# Changing a nanobody against a Bdellovibrionales UPF0235 protein

The target is the UPF0235 protein KDD68_10000 from a Bdellovibrionales bacterium, or possibly one domain of it. The site spans helices and loops, mixing lysines with hydrophobic side chains.

Target sequence: MSLKKSYLNFVKGELRLSLYVQPNASKTSFAGEFDGALKLKVHAPPVEGKANEEIIRFLAKYLGIPKSRITIDKGSASRKKLVVIGGDGLEGIAGKLQLY

Starting nanobody: QVQLVESGGGLVQAGGSLRLSCAASGFTFSIVDTHWYRQAPGKEREWVAAIHSSSDSTHYADSVKGRFTISRDNAKNTVYLQMNSLKPEDTAVYYCNVFAELRGGDSGNYWGQGTQVTVSS

Predicted complex (target, then binder):
């Protein structure tokens, strides 16, 4: 599968999404590309557990997949997150994420 | 309220062409990002193509690249899928999909009812 955005990679049969997270937003929404990552404004306080919960909720809703398919890699910096998406239909998921 | 209506499906011989339409209505803003999906009998719904509302950037599933073209006409609130060099494996119900914000609420996914495409060998 051909990816046109630096914030998306296929690694070991999984789709990896690099996010730059901006907490304390009034609404969770995509905000374009920033520093090789997809910027996501997050409606949550800058407390990692809260922000991660909201990120997963939003992505699951946007992509139409169960939350269980979405994990956030613990090795990520506090504002830079690496999201891992597994399972079927990754081509369509990448398509939805490449529009930004 | 967002409504999506697909049309243009039908029966066609392998190698033939069809043009699908997805007409949006019932809301006050233009089509934002639009996707085409398809579902063959007994299979999961699969993504086919996408078009970005502002840049007209397009993306395609590998199985349809070079054969299908997504486009849009904002004056008609309509997105099109031109399908050329059709194969029997393209047989499916085709759906359009948008992710859009309701007034004063969170965003959601909206789907049309679908249009049947049947490609005979």

All structures and outcomes here are model predictions, untested by experiment. Numbering runs sequentially along each chain and follows no antibody scheme. Every change is in the binder, and each variant is compared with the baseline, the best design so far. Changes carry forward only where stated.

## D33->Y/N97->S/G108->P

In CDR1, D33 rests against target L99. In CDR3, N97 hydrogen-bonds to target K96 and G108 grazes target K61. Would D33->Y/N97->S/G108->P make predicted binding worse or better?

Result: Much worse. The model cannot place the binder reliably. Serine may fall short of K96, but the changes cannot be judged separately.

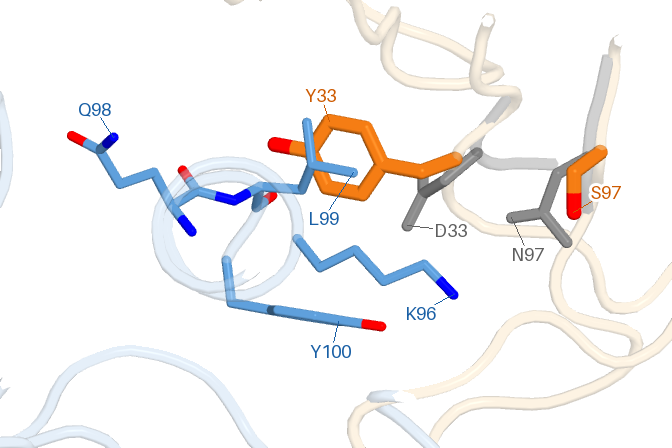
D33->Y and N97->S, overlaid on the earlier pose near target K96, Q98, L99 and Y100, with old side chains gray, new ones orange and target residues blue. Only one of the repeated predictions is pictured each time, with dashes for its possible hydrogen bonds; a bond that most other predictions lack is treated as absent in the text.

## G108->L

G108 only brushes target K61. Is G108->L predicted to improve binding, or is it a liability?

Result: A serious liability, leaving no dependable pose. CDR3 may rely on glycine's backbone freedom here.

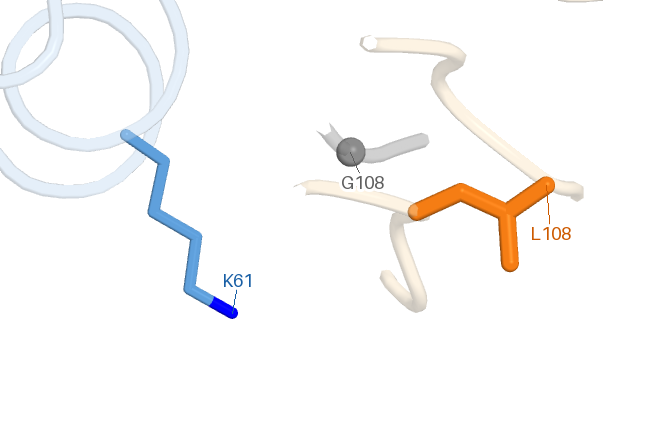
G108->L beside target K61.

## H52->N

H52 in CDR2 packs against target L99 and hydrogen-bonds to its backbone. A colleague expects H52->N to weaken binding. Does the model agree?

Result: No, predicted binding is stronger, and this becomes the baseline. N52 keeps the packing without the hydrogen bond. The contacts do not explain the gain, though a smaller side chain may fit more easily.

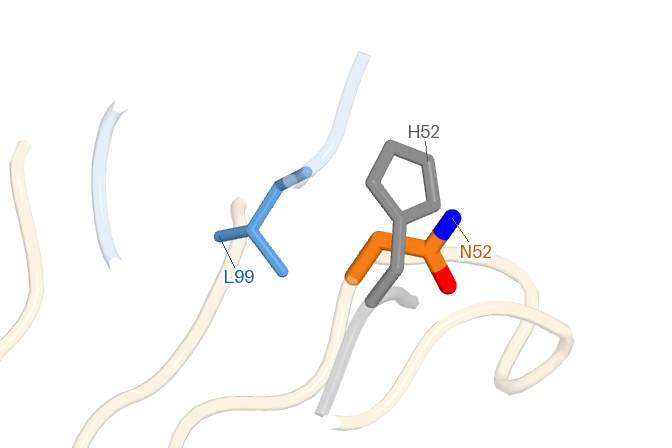
H52->N beside target L99.

## H35->D/S57->N/G108->F

H35 in CDR1 lies against target K96, S57 in CDR2 skims target Q98 and L99, and G108 grazes target K61. Would H35->D/S57->N/G108->F make modelled binding worse or better?

Result: Worse. D35 forms a salt bridge with K96, N57 hydrogen-bonds to the L99 backbone, and F108 finds no lasting contact. Binder D33 and N52 shift from L99 to target Y100, while binder N97 loses its bond to K96. That loss may outweigh the new bonds.

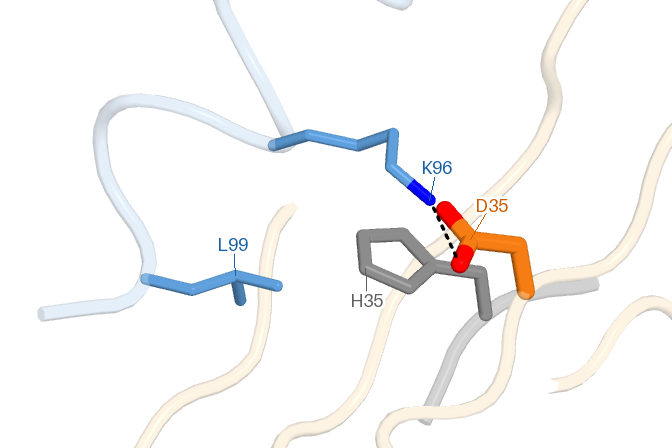
H35->D near target K96 and L99.

## S57->F

S57 makes only glancing contact with target Q98 and L99. Is S57->F expected to help binding or hinder it?

Result: It helps, and joins the baseline. F57 packs against target K5 and L99. The ring probably covers nonpolar surface beyond serine's reach, including the lysine's hydrocarbon stem.

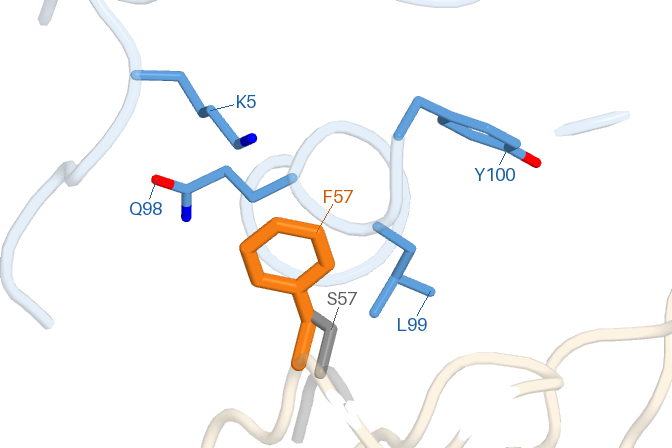
S57->F among target K5, Q98, L99 and Y100.

## D56->G

D56 in CDR2 has no persistent target contact. Is a colleague right to expect poorer binding from D56->G?

Result: Yes, predicted binding is far poorer. G56 also stays off the target, and binder H59 trades its hydrogen bond to the backbone of target Q98 for one to the side chain. This hardly explains so large a drop.

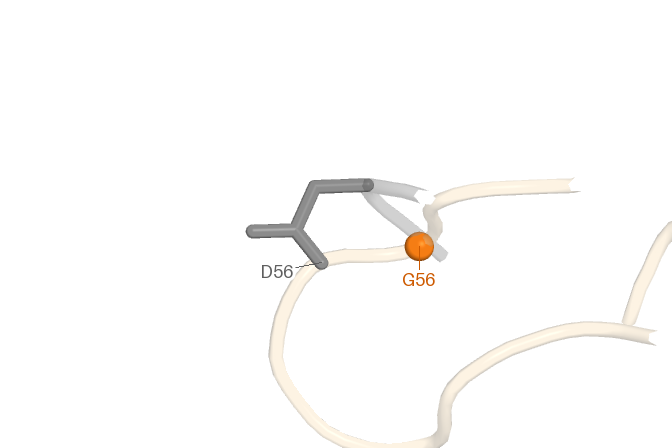
D56->G, with no target residue close enough to draw.

## D33->E/F99->L/E101->S

D33 touches target L99 and hydrogen-bonds to target Y100. In CDR3, F99 packs against target F58, K61 and Y62, and E101 forms a salt bridge with target K27. Would D33->E/F99->L/E101->S leave predicted binding worse or better?

Result: Far worse, with no credible pose. Removing both an aromatic ring and the charge facing K27 is a plausible cause, though no change is isolated.

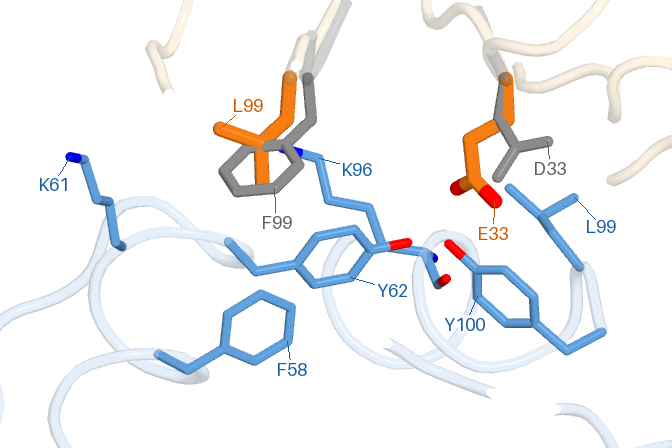
D33->E and F99->L, overlaid on the earlier pose near target F58, K61, Y62, K96, L99 and Y100.

## T34->V/S53->I/D56->G

T34 in CDR1 and S53 and D56 in CDR2 all lack stable target contacts. Is T34->V/S53->I/D56->G a predicted improvement or a liability?

Result: An improvement, and all three changes enter the baseline. The new residues stay off the target too, but their neighbors rearrange. Binder N52 and F57 now pack against target Y100, and the backbone of binder T58 hydrogen-bonds to target K4. Binder D33 and A50 leave target L99, and D33 loses its bond to Y100.

The changes may reshape the loops. Since D56->G fares badly alone, its effect seems to depend on its companions, and no single change earns the credit.

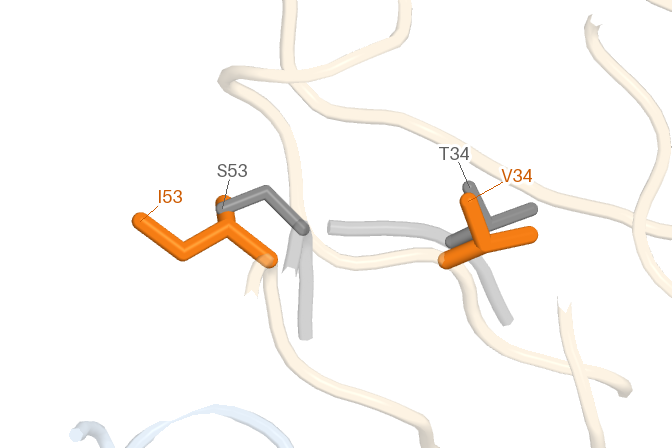
S53->I and T34->V, with no target residue near enough to show.

## N109->S

N109 in CDR3 hydrogen-bonds to target K96 and to the backbones of target K61 and Y62. A colleague thinks N109->S binds more poorly. Do the predictions agree?

Result: Yes, by a wide margin, and the binder's placement becomes uncertain. An amide can donate and accept hydrogen bonds across a span that serine's short hydroxyl probably cannot cover.

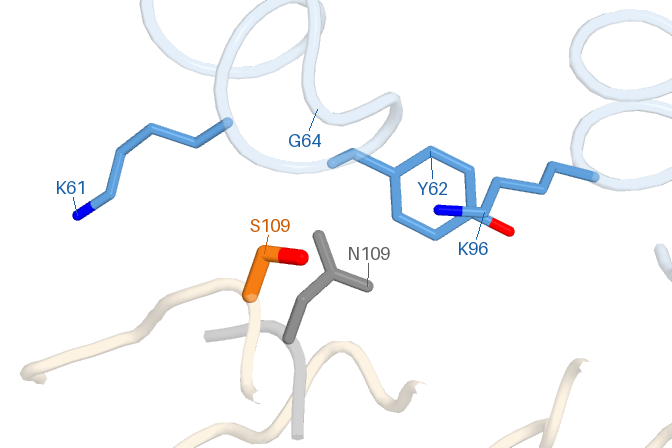
N109->S near target K61, Y62, G64 and K96.

## T58->I/F99->L/E101->D

T58 in CDR2 bonds through its backbone to target K4. F99 sits against target F58, K61 and Y62, and E101 pairs with target K27. Would T58->I/F99->L/E101->D make computed binding worse or better?

Result: Much worse, and no trustworthy pose emerges. Aspartate keeps the charge but shortens the reach, and leucine lacks a flat ring. Either could matter, as could I58.

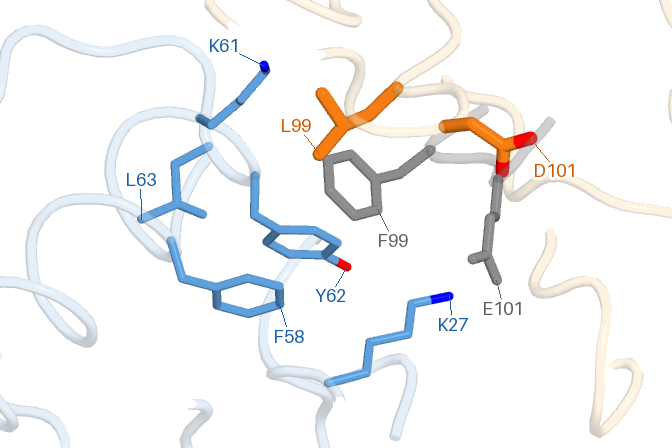
F99->L and E101->D near target K27, F58, K61, Y62 and L63.

## F57->N/T58->Q/F99->E

F57 packs against target K5, Q98 and Y100, T58 holds target K4, and F99 covers target F58, K61 and Y62. Does F57->N/T58->Q/F99->E help or harm predicted binding?

Result: It does great harm, leaving the pose unresolved. Polar groups replace both rings, probably sacrificing nonpolar packing in separate parts of the site.

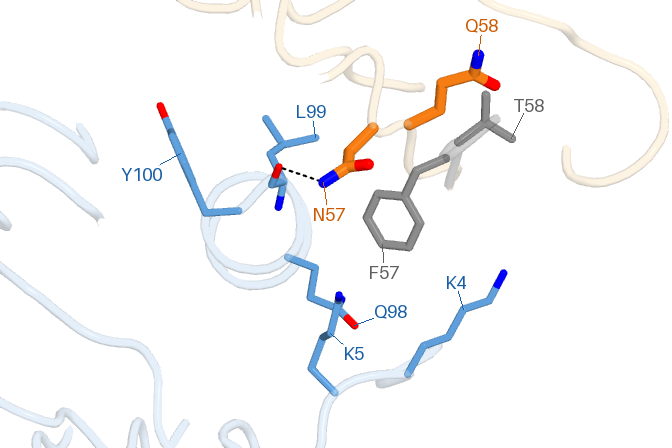
F57->N and T58->Q near target K4, K5, Q98, L99 and Y100.

## F57->S

The F57 ring lies against target K5, Q98 and Y100. Is a colleague right that F57->S should bind less well?

Result: Yes, predicted binding falls sharply. S57 merely grazes target L99, and binder T58 loses its bond to target K4. Binder D33 gains contacts with target Y62 and L99, apparently too little to replace the ring.

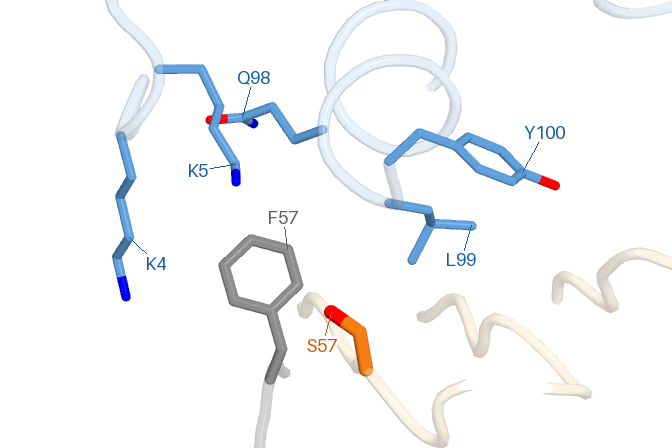
F57->S near target K4, K5, Q98, L99 and Y100.

## E101->L

E101 packs against target K27 and forms a salt bridge with it. Would E101->L make expected binding worse or better?

Result: Far worse. L101 scarcely reaches K27. Binder F99 loses target F58, F57 loses target Y100, and T58 loses target K4, while D33 and A50 return to target L99. The charge pair may help position the whole binder.

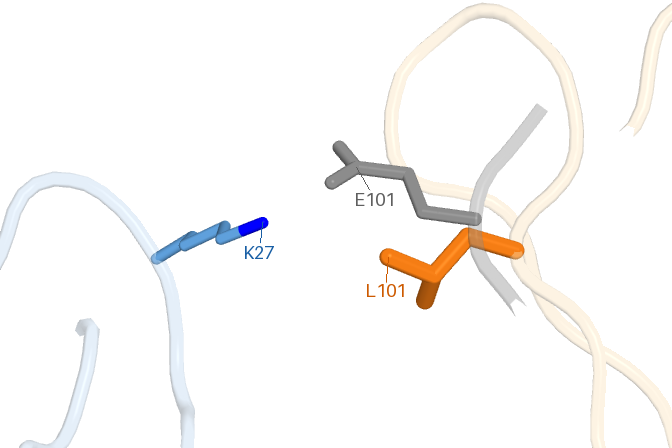
E101->L beside target K27.

## N52->H

N52 rests against target Y100. Is N52->H predicted to be an asset or a liability?

Result: A major liability. H52 touches both target L99 and Y100, and binder D33 gains target Y62 and L99. However, the F57 contact with Y100 and the T58 bond to K4 vanish, and framework W47 leaves target M1. The bulkier ring may push the binder out of register.

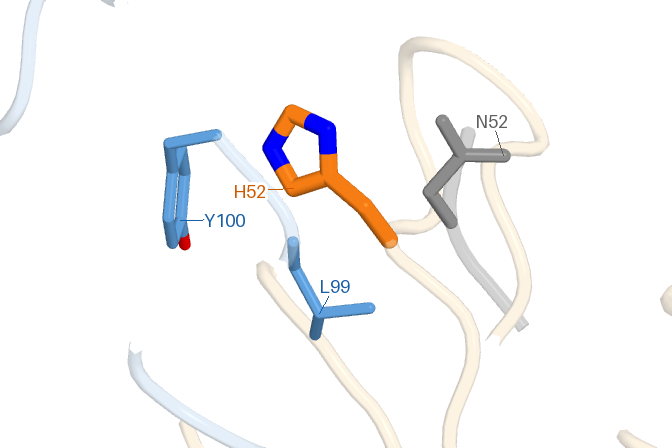
N52->H beside target L99 and Y100.

## N97->A

N97 hydrogen-bonds to target K96. A colleague suspects that N97->A weakens binding. Does the model support this?

Result: Yes, predicted binding is much weaker, with no well-defined pose. Alanine cannot accept the lysine's hydrogen bond, which likely helps anchor CDR3.

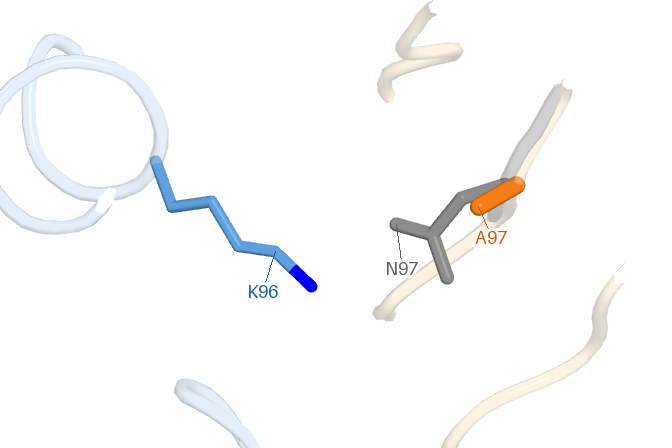
N97->A, overlaid on the earlier pose beside target K96.

## H59->M/D106->E/S107->P

H59 in CDR2 packs against target Q98. In CDR3, D106 forms a salt bridge with target K61, and the S107 backbone hydrogen-bonds to the same lysine. Would H59->M/D106->E/S107->P make modelled binding worse or better?

Result: Much worse. M59 and P107 keep their predecessors' contacts, but E106 pairs with target R57 instead. Binder N52 and F57 leave target Y100, W47 leaves target M1, and contacts drift back toward target L99. The longer acid may pull the binder aside, though the other changes could contribute.

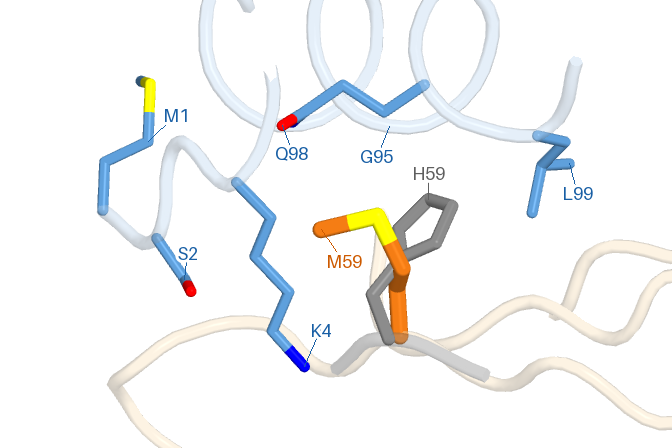
H59->M near target M1, S2, K4, G95, Q98 and L99.

## What this target wants from a binder

The best design carries T34->V/H52->N/S53->I/D56->G/S57->F. It has a confidently modelled interface and is predicted to bind far better than the starting nanobody.

Final sequence: QVQLVESGGGLVQAGGSLRLSCAASGFTFSIVDVHWYRQAPGKEREWVAAINISSGFTHYADSVKGRFTISRDNAKNTVYLQMNSLKPEDTAVYYCNVFAELRGGDSGNYWGQGTQVTVSS

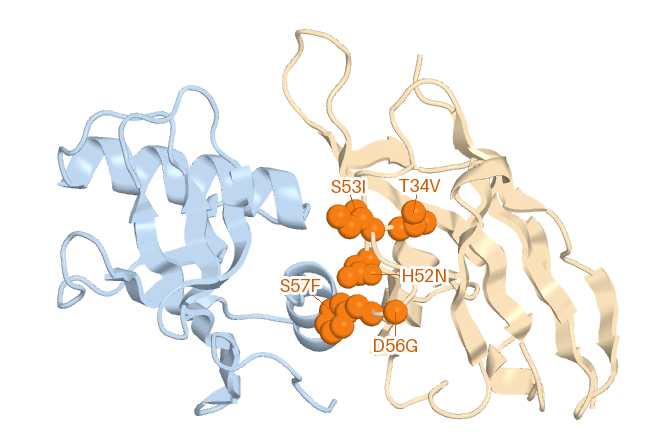
The whole final complex, with the target pale blue, the binder pale orange and side chains that differ from the start as orange spheres.

In CDR2, the predictions favor a compact amide at 52 and an aromatic ring at 57, both against target Y100, with the ring also covering target K5 and Q98. V34, I53 and G56 are supported only as a set. Framework W47 packs against target M1, E91, G92 and G95, though it is never varied.

In CDR3, they favor specific partners for the target's lysines: asparagines at 97 and 109 for K96, glutamate at 101 for K27 and, less certainly, aspartate at 106 for K61. Glycine is preferred at 108. Phenylalanine at 99 appears to suit target F58, K61 and Y62, although it is changed only in combinations.

The predictions argue against shortening those asparagines, removing the charge at 101, restoring histidine at 52 or giving up the rings. A new salt bridge is no sure gain when it comes with the loss of established contacts.